# Designing a nanobody against a phytocyanin domain

The target was a phytocyanin domain-containing protein from Hypocreales.

Target sequence: MLFTSLVAATLLSAAQAIDVQVVYVGWNPANNATGSQFWPSSLKAEPGSMVQFQFWTGNHTVTQSSFDKPCTPLEATPGAGNSSAPTPGINSGYQPVDESMPDGELPTYTVWVNDTKPLWFYCAQGTHCQGGMAMVINAE

Starting nanobody, numbered sequentially along its chain: QVQLQESGGGLVQAGGSLRLSCAASGSISSIALMGWYRQAPGKQREFVAISVRSVTKYAGSVKGRFTISRDNAKNTVYLQMNSLEPEDTAVYYCNVVEDDDQYWGQGTQVTVSA

A model of the two together, with the target as the first chain:
């Protein structure tokens, strides 16, 4: 009686390590509500991954702020090396959506997650931020 | 819990066509977001197309060449890719968003030779 147990180490296809998480801007797909919002408004992302903001309605921005100064653009930080010009915070600029084009392009803006520190974002359009249009990546 | 399985990838010459399919296991709401993303070697995963309710959207680089469609009875989303170019070479991933969860497939390779 020949019994040969070959433990075949099946190579799982390399799991792609790049995580992409989507944030919907101007629309909540869970309840199909349009309006001045990010959905989700809070998420966790690993370093080396990215968060893609998709602009579905209206005219919005993804503008970085600090925790202490919500609704204010983050102060620029010094660039690498000996530069006198600071590097600006993250800012998508305004992304108006032509809602009359059902098969049109979907504007997107991608943020790279480089560490585990919180990243705070808001929409700079009108009073959207004051009305609660803000979100956070990696809240403590 | 949703599991996604892509199929239909392969090798094709420039100018050719392929149709990708992504079948979802379990029950998927007819209002779920279903879409396609792609990742070329050494690059980040990028948006290709999305379908939700009666709306479709495309990345600018594929608009006019690619068409997303869905069959809700079969829990399946399709990507018809026409006029393929070598720059379309990538692993194509299916994505489903339902409630607060996002699901990804394992990907299917598309290779477009000059």
């Amino acid at each position: 009686m020949l019994f040969t147990s070959l433990v075949a180490a099946t190579l799982l296809s390399a799991a792609q390590a790049i995580d992409v998480q989507v944030v919907y801007v101007g629309w909540n797909p869970a309840n199909n509500a349009t309006g001045s919002q990010f959905w989700p408004s809070s998420l966790k992302a690993e370093p080396g991954s990215m968060v893609q903001f998709q602009f579905w309605t209206g005219n919005h921005t993804v503008t970085q702020s600090s925790f202490d100064k919500p609704c204010t653009p983050l102060e620029a930080t010094p660039g690498a090396g000996n530069s006198s010009a600071p590097t600006p915070g993250i800012n998508s600029g305004y992304q108006p959506v032509d809602e009359s084009m059902p098969d049109g392009e979907l504007p997107t803006y991608t943020v790279w997650v480089n560490d585990t520190k919180p990243l705070w974002f808001y929409c700079a359009q009108g009073t959207h931020c004051q009305g609660g249009m803000a979100m956070v990546i990696n809240a403590e | 819990q949703v599991q996604l399985q892509e199929s239909g990838g392969g090798l094709v010459q420039a100018g050719g066509s392929l149709r990708l399919s992504c079948a979802a296991s379990g029950s998927i709401s007819s209002i779920a977001l279903m879409g396609w993303y792609r990742q070329a070697p050494g690059k980040q995963r990028e948006f290709v197309a999305i379908s939700v309710r009666s709306v479709t959207k495309y990345a600018g680089s594929v608009k006019g060449r690619f068409t997303i469609s869905r069959d809700n009875a079969k829990n399946t989303v399709y990507l018809q890719m026409n006029s393929l170019e070598p720059e379309d070479t990538a692993v194509y991933y299916c994505n489903v968003v339902e409630d607060d969860d996002q699901y990804w497939g394992q990907g299917t390779q598309v290779t477009v030779s000059a």

All structures and effects reported here rest on computed predictions of the interface, not on measurements.

## 1. K57R

This CDR2 swap was predicted to stabilize the complex and was kept. Lysine had rested against target W56 and L106 and hydrogen-bonded to the M101 backbone. Arginine retained these contacts, reached G104 and added a bond to the P102 backbone, probably because its guanidinium group offers more donors. Binder T56 and Y58 also gained backbone hydrogen bonds to this target loop.

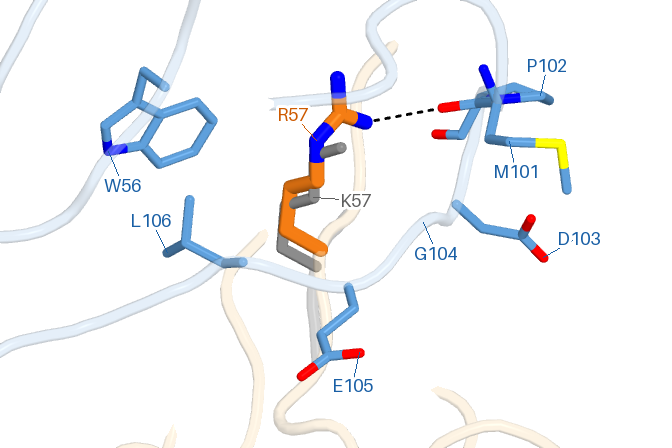
K57R near target W56, M101, P102 and L106, with the old side chain gray, the new one orange and target residues blue. The close-ups each come from a single predicted structure, whose polar contacts are dashed; some don't hold up in repeat predictions, and the text doesn't count them.

## 2. I50Y and Y58F

Predicted affinity decreased sharply with these CDR2 swaps, which were discarded. I50 had lain against target W56, while Y58 had touched D103 and paired its backbone with G104 and L106. The variant had no reliable pose. Phenylalanine can make the same backbone bonds, so crowding by the bulky Y50 was a plausible but untested cause.

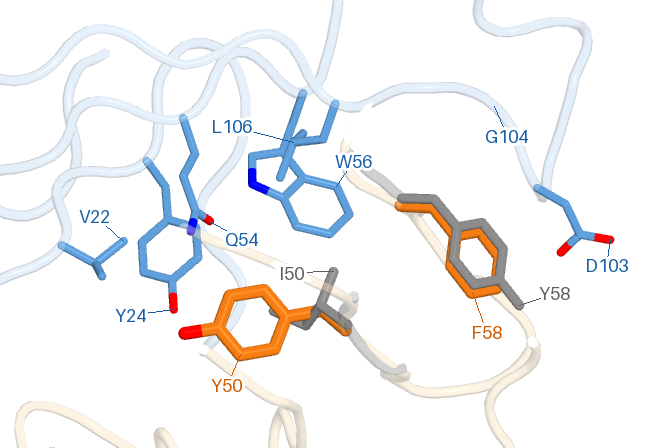
I50Y and Y58F with target Y24, Q54, W56, D103, G104 and L106.

## 3. L33A

Shortening this CDR1 side chain was computed to be favorable, and the swap was carried forward. Leucine had contacted target Y24, W27 and P29, whereas alanine only grazed Y24. The lost contacts did not explain the gain, though leucine may have been too large for a comfortable fit.

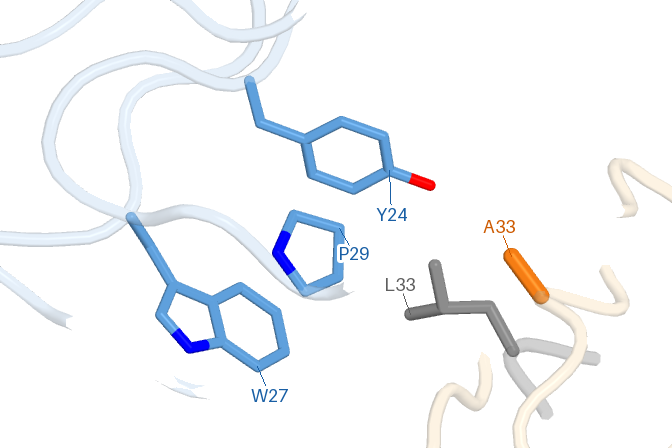
L33A beside target Y24, W27 and P29.

## 4. T56I and Q102E

Together these swaps were predicted to destabilize the complex severely, and neither was kept. In CDR2, isoleucine removed the hydroxyl that had bonded to target D103. In CDR3, glutamate put a charge where glutamine had touched target Q21. With no dependable pose, their effects could not be separated.

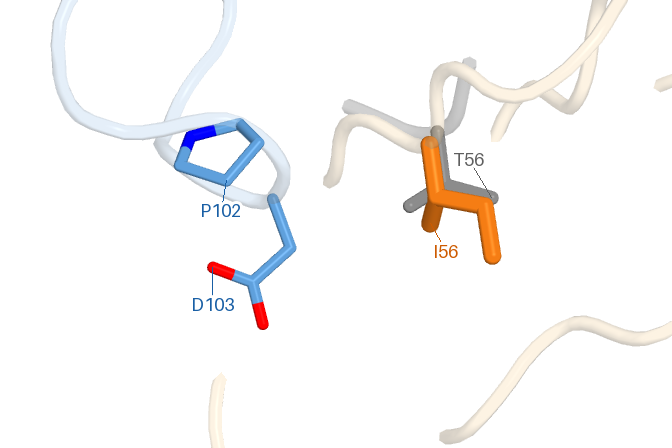
T56I next to target P102 and D103.

## 5. A32V and V52L

Predicted affinity increased greatly, making this variant the best design so far. In CDR1, V32 reached target P29, where alanine had made no lasting contact. In CDR2, L52 kept valine's contacts with target W27 and W56 and added Y24 and P29. Binder Y37, I50 and V55 gained packing too. Fuller nonpolar coverage of these rings probably helped, although neither swap was tested alone.

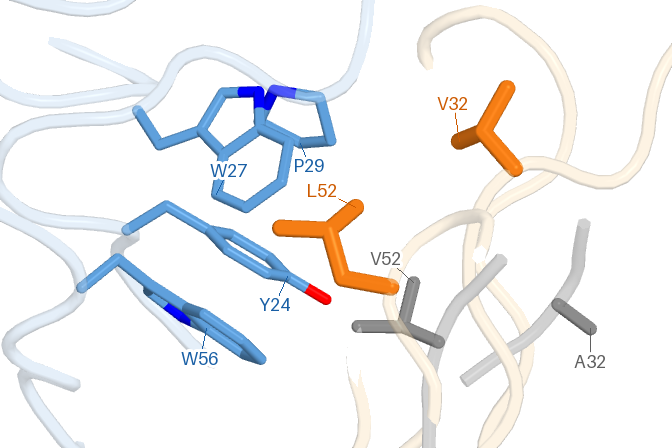
A32V and V52L among target Y24, W27, P29 and W56.

## 6. L52V and T56K

This pair was computed to be unfavorable and was dropped. Valine at 52 gave up target Y24 and P29, and K56 merely brushed D103 and G104 in place of threonine's hydrogen bond. Binder I50 also lost target Y24, and R53 its bond to target N32. The result was consistent with a preference for leucine at 52, but K56 may have contributed.

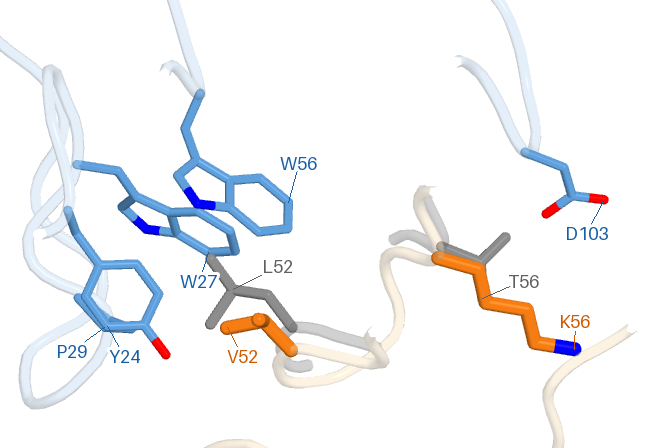
L52V and T56K with target Y24, W27, P29, W56 and D103.

## 7. V32A and R57K

Reverting these two positions brought a large decrease in predicted affinity, so V32 and R57 stayed. A32 lost target P29, while lysine kept the same target partners as arginine. Nearby, binder L52 lost target Y24 and W56, and V55 lost W27, suggesting that CDR2 as a whole sat less snugly.

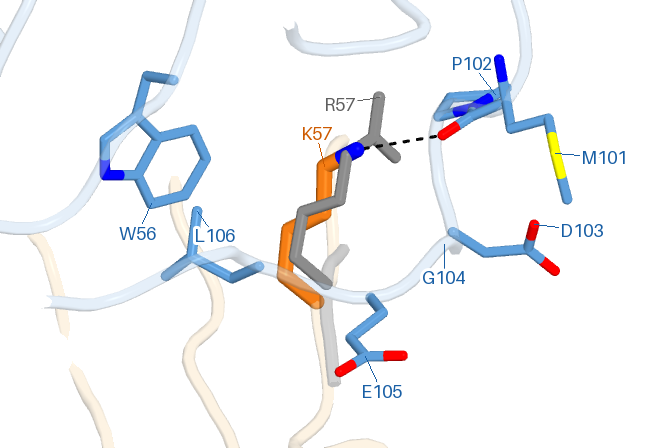
R57K beside target W56, M101, G104 and L106.

## 8. S30N, I50N and T56R

The three swaps were predicted to stabilize the complex, and all were adopted. Position 30 in CDR1 had no consistent target contact before or after. N50 still lay against target W56 but replaced isoleucine's packing on Y24 with hydrogen bonds to Y24 and Q54, so an amide appeared to suit this partly polar spot. R56 turned threonine's hydrogen bond with target D103 into a salt bridge. No single swap could be credited.

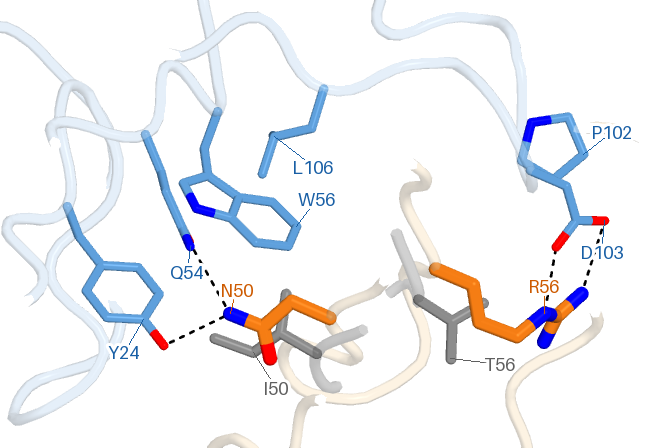
I50N and T56R with target Y24, Q54, W56 and D103.

## 9. L52D and R57Y

This variant was computed to be highly unfavorable and was set aside. Aspartate brought a charge to the position nestled among target Y24, W27, P29 and W56. Tyrosine removed the guanidinium group from beside the target's M101 backbone. Either could have been costly, and no credible pose emerged to tell them apart.

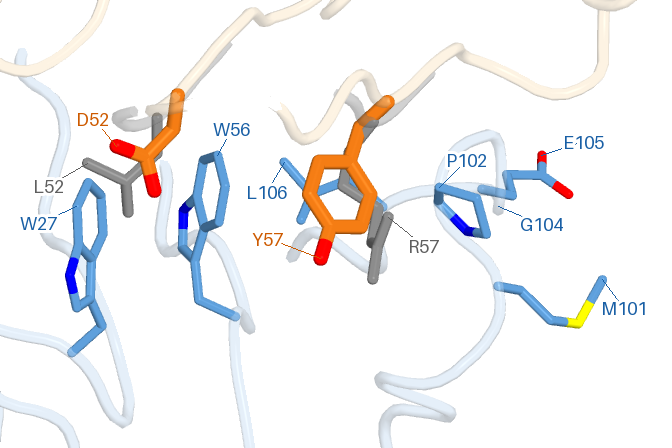
L52D and R57Y with target W27, W56, M101, G104 and L106.

## 10. R53F and R56A

Predicted affinity was essentially unchanged by these CDR2 swaps, and the best design so far stood. F53 traded arginine's hydrogen bond to target N32 for broader packing on W27, P29 and N32. A56 lost the salt bridge to target D103. Either both polar contacts were worth little, or the new packing offset their loss.

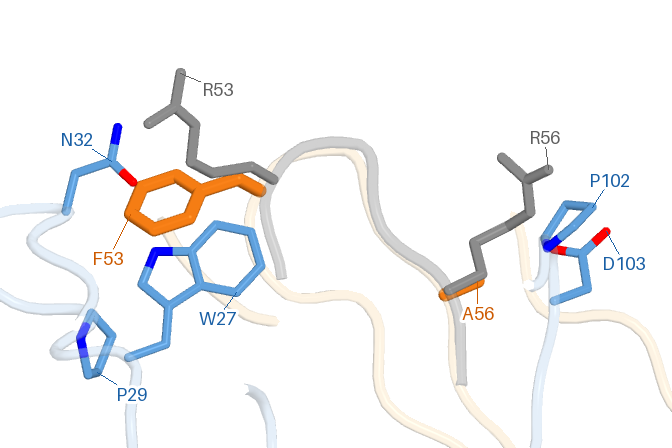
R53F and R56A with target W27, P29, N32 and D103.

## 11. R53H

On its own, this swap was computed to be about neutral and was not retained. Like arginine, histidine touched and hydrogen-bonded to target N32, and its ring also met W27. Position 53 therefore seemed not to need a long, charged side chain.

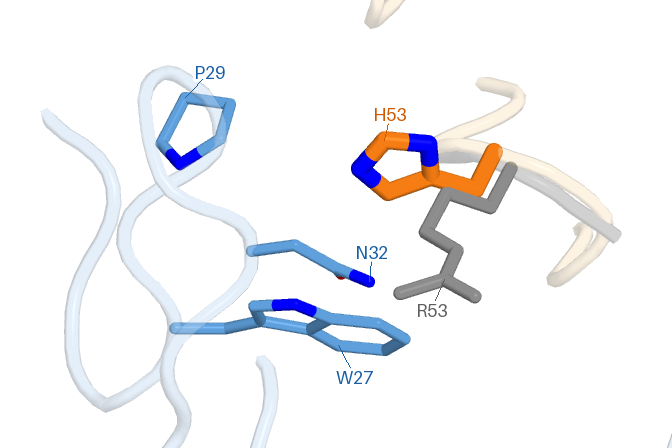
R53H near target W27, P29 and N32.

## 12. R57E

The charge reversal was predicted to destabilize the complex strongly and was rejected. Arginine had packed against target W56, G104 and L106 and bonded to the M101 backbone, but the variant had no reliable pose. Glutamate cannot donate a hydrogen bond to a backbone carbonyl, and the target's acidic D103 and E105 may have repelled it.

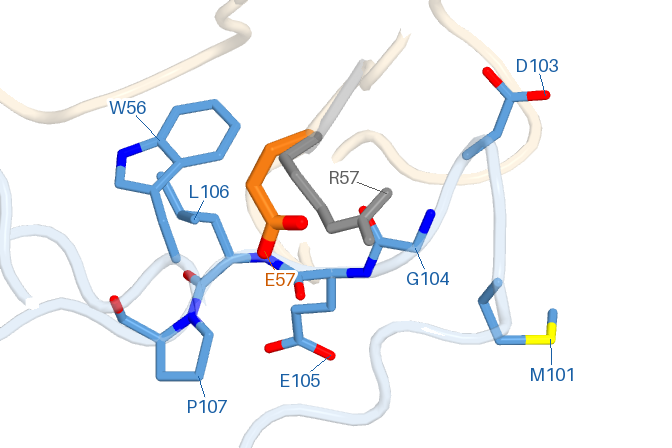
R57E, overlaid on the earlier design's pose, with target W56, M101, D103 and E105.

## 13. V32L, R57K and Q102R

Predicted affinity decreased steeply, and all three swaps were dropped. They enlarged the residue touching target P29, put lysine back beside the M101 loop, and replaced a glutamine that had bonded to the target's V22 backbone and lain against W39. The pose was too uncertain to assign a cause, though lysine at 57 had also fared less well in variants 1 and 7.

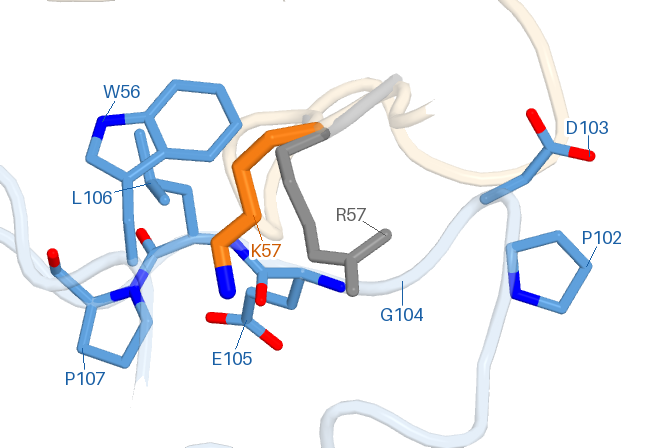
R57K, overlaid on the earlier design's pose, with target W56, D103, G104 and L106.

## 14. Q102H

This single CDR3 swap was computed to be very unfavorable, so glutamine stayed. Histidine lost both the bond to the target's V22 backbone and the packing on W39, and only skimmed T34. The pose shifted, and framework residues R45, F47 and K63 lost target V20, T108 and G104, respectively. Glutamine's flexible amide apparently helped hold the whole nanobody in position.

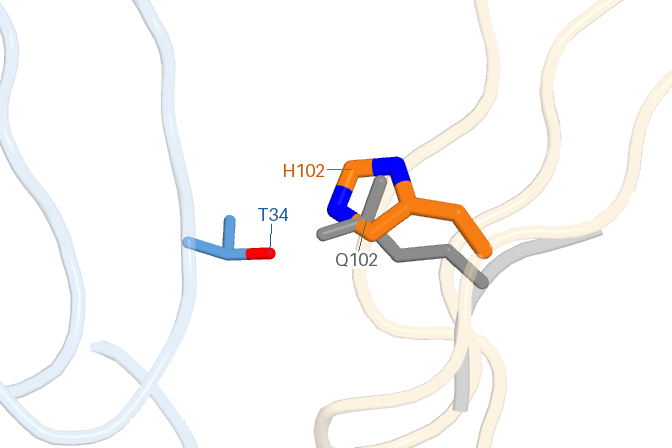
Q102H near target T34, with the old binder overlaid on the new pose.

## 15. N50L, R53W and D100T

The combination was predicted to destabilize the complex greatly and was not kept. L50 still touched target W56 but could not hydrogen-bond to Y24 or Q54. W53 packed on target W27 and N32 and bonded to the P29 backbone instead of N32. In CDR3, T100 settled against target W39, which aspartate had only grazed. Binder Y37, F47 and V97 each lost a contact. Since position 53 had tolerated other rings, losing N50's bonds was a likely, unproven contributor.

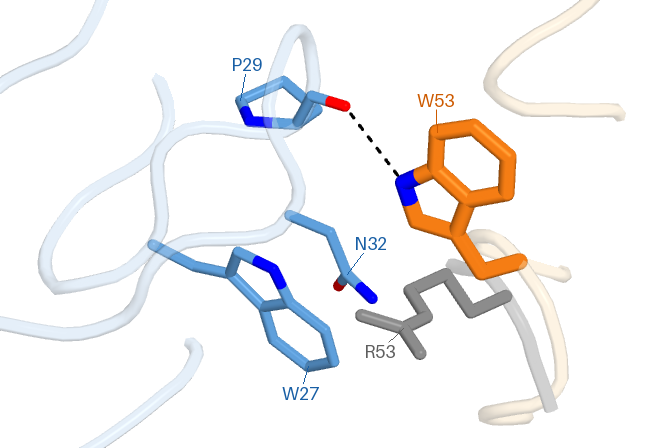
R53W with target W27, P29 and N32.

## 16. V32A and R56N

Predicted affinity increased, and the variant became the best design so far. This time A32 kept the contact with target P29, while N56 gave up the salt bridge and scarcely touched target D103 and G104. Binder R53 gained target W27, but F47 lost T108 and W104 lost V20. These contacts did not readily explain the gain. They did suggest that V32 and the salt bridge were dispensable, and that R57K had been the costlier swap in variant 7.

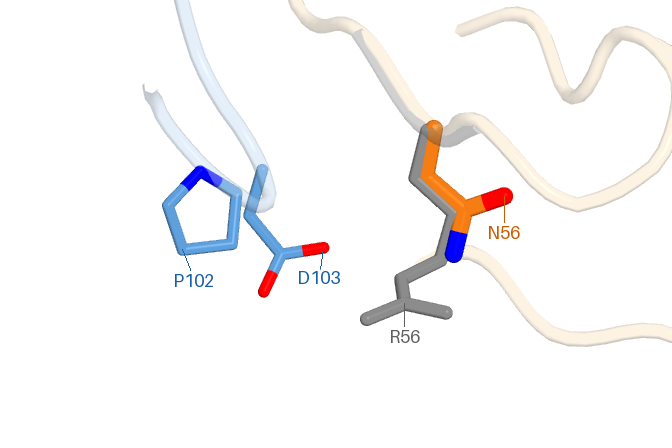
R56N beside target P102 and D103.

## 17. N50T, L52Y and Y58G

These CDR2 swaps were computed to be strongly unfavorable and were discarded, with no trustworthy pose obtained. Threonine may have been too short to bond to target Y24 and Q54, and tyrosine too large for leucine's place among the rings. Glycine may have loosened the backbone that had paired with target G104 and L106. None was tested alone.

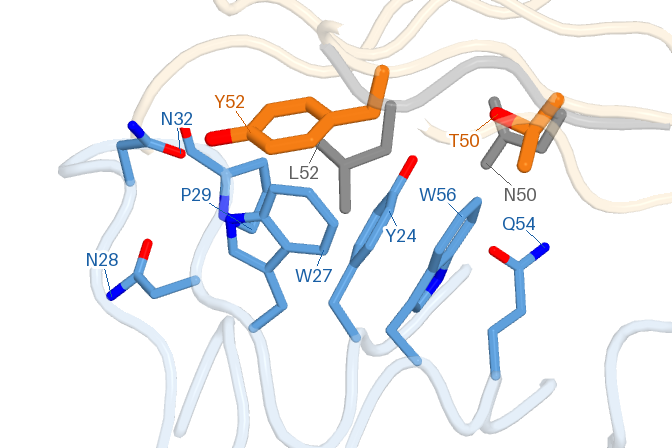
N50T and L52Y, overlaid on the earlier design's pose, with target Y24, W27, P29, Q54 and W56.

## What the target wants from a binder

Variant 16 was the best design overall, with a confidently modelled interface and a predicted affinity far above the start. It carried S30N, L33A, I50N, V52L, T56N and K57R.

Final sequence: QVQLQESGGGLVQAGGSLRLSCAASGSISNIAAMGWYRQAPGKQREFVANSLRSVNRYAGSVKGRFTISRDNAKNTVYLQMNSLEPEDTAVYYCNVVEDDDQYWGQGTQVTVSA

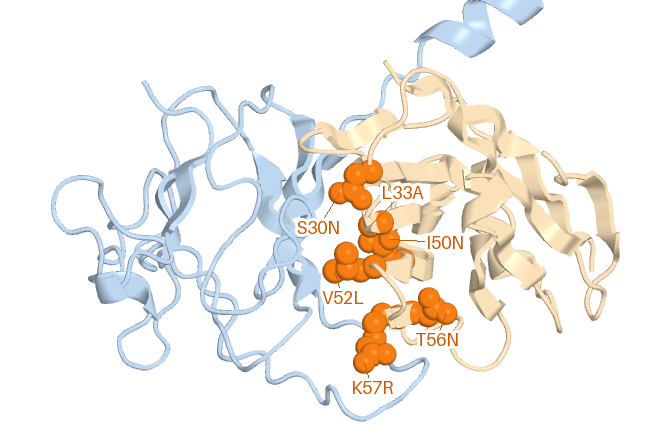
The final complex, with the target pale blue, the binder pale orange and side chains that differ from the start as orange spheres.

The predictions favored arginine at binder position 57, against the target's M101 to L106 loop, and glutamine at 102, against the target's V22 backbone and W39. They also favored alanine over leucine at 33. Single swaps supported all three choices.

Combined swaps pointed to leucine at 52, among target Y24, W27, P29 and W56, and asparagine at 50, bonding to Y24 and Q54. Binder Y58 supplied backbone pairing, and framework Y37, Q44, R45 and F47 extended the interface, though those four were never varied. Positions 32, 53 and 56 each accepted more than one side chain, and a salt bridge to target D103 appeared unnecessary.

The clearest things to avoid, by these predictions, were glutamate at 57 and histidine at 102. Large nonpolar or aromatic residues at 50, and charged or aromatic ones at 52, also looked risky, although they were only tried alongside other swaps.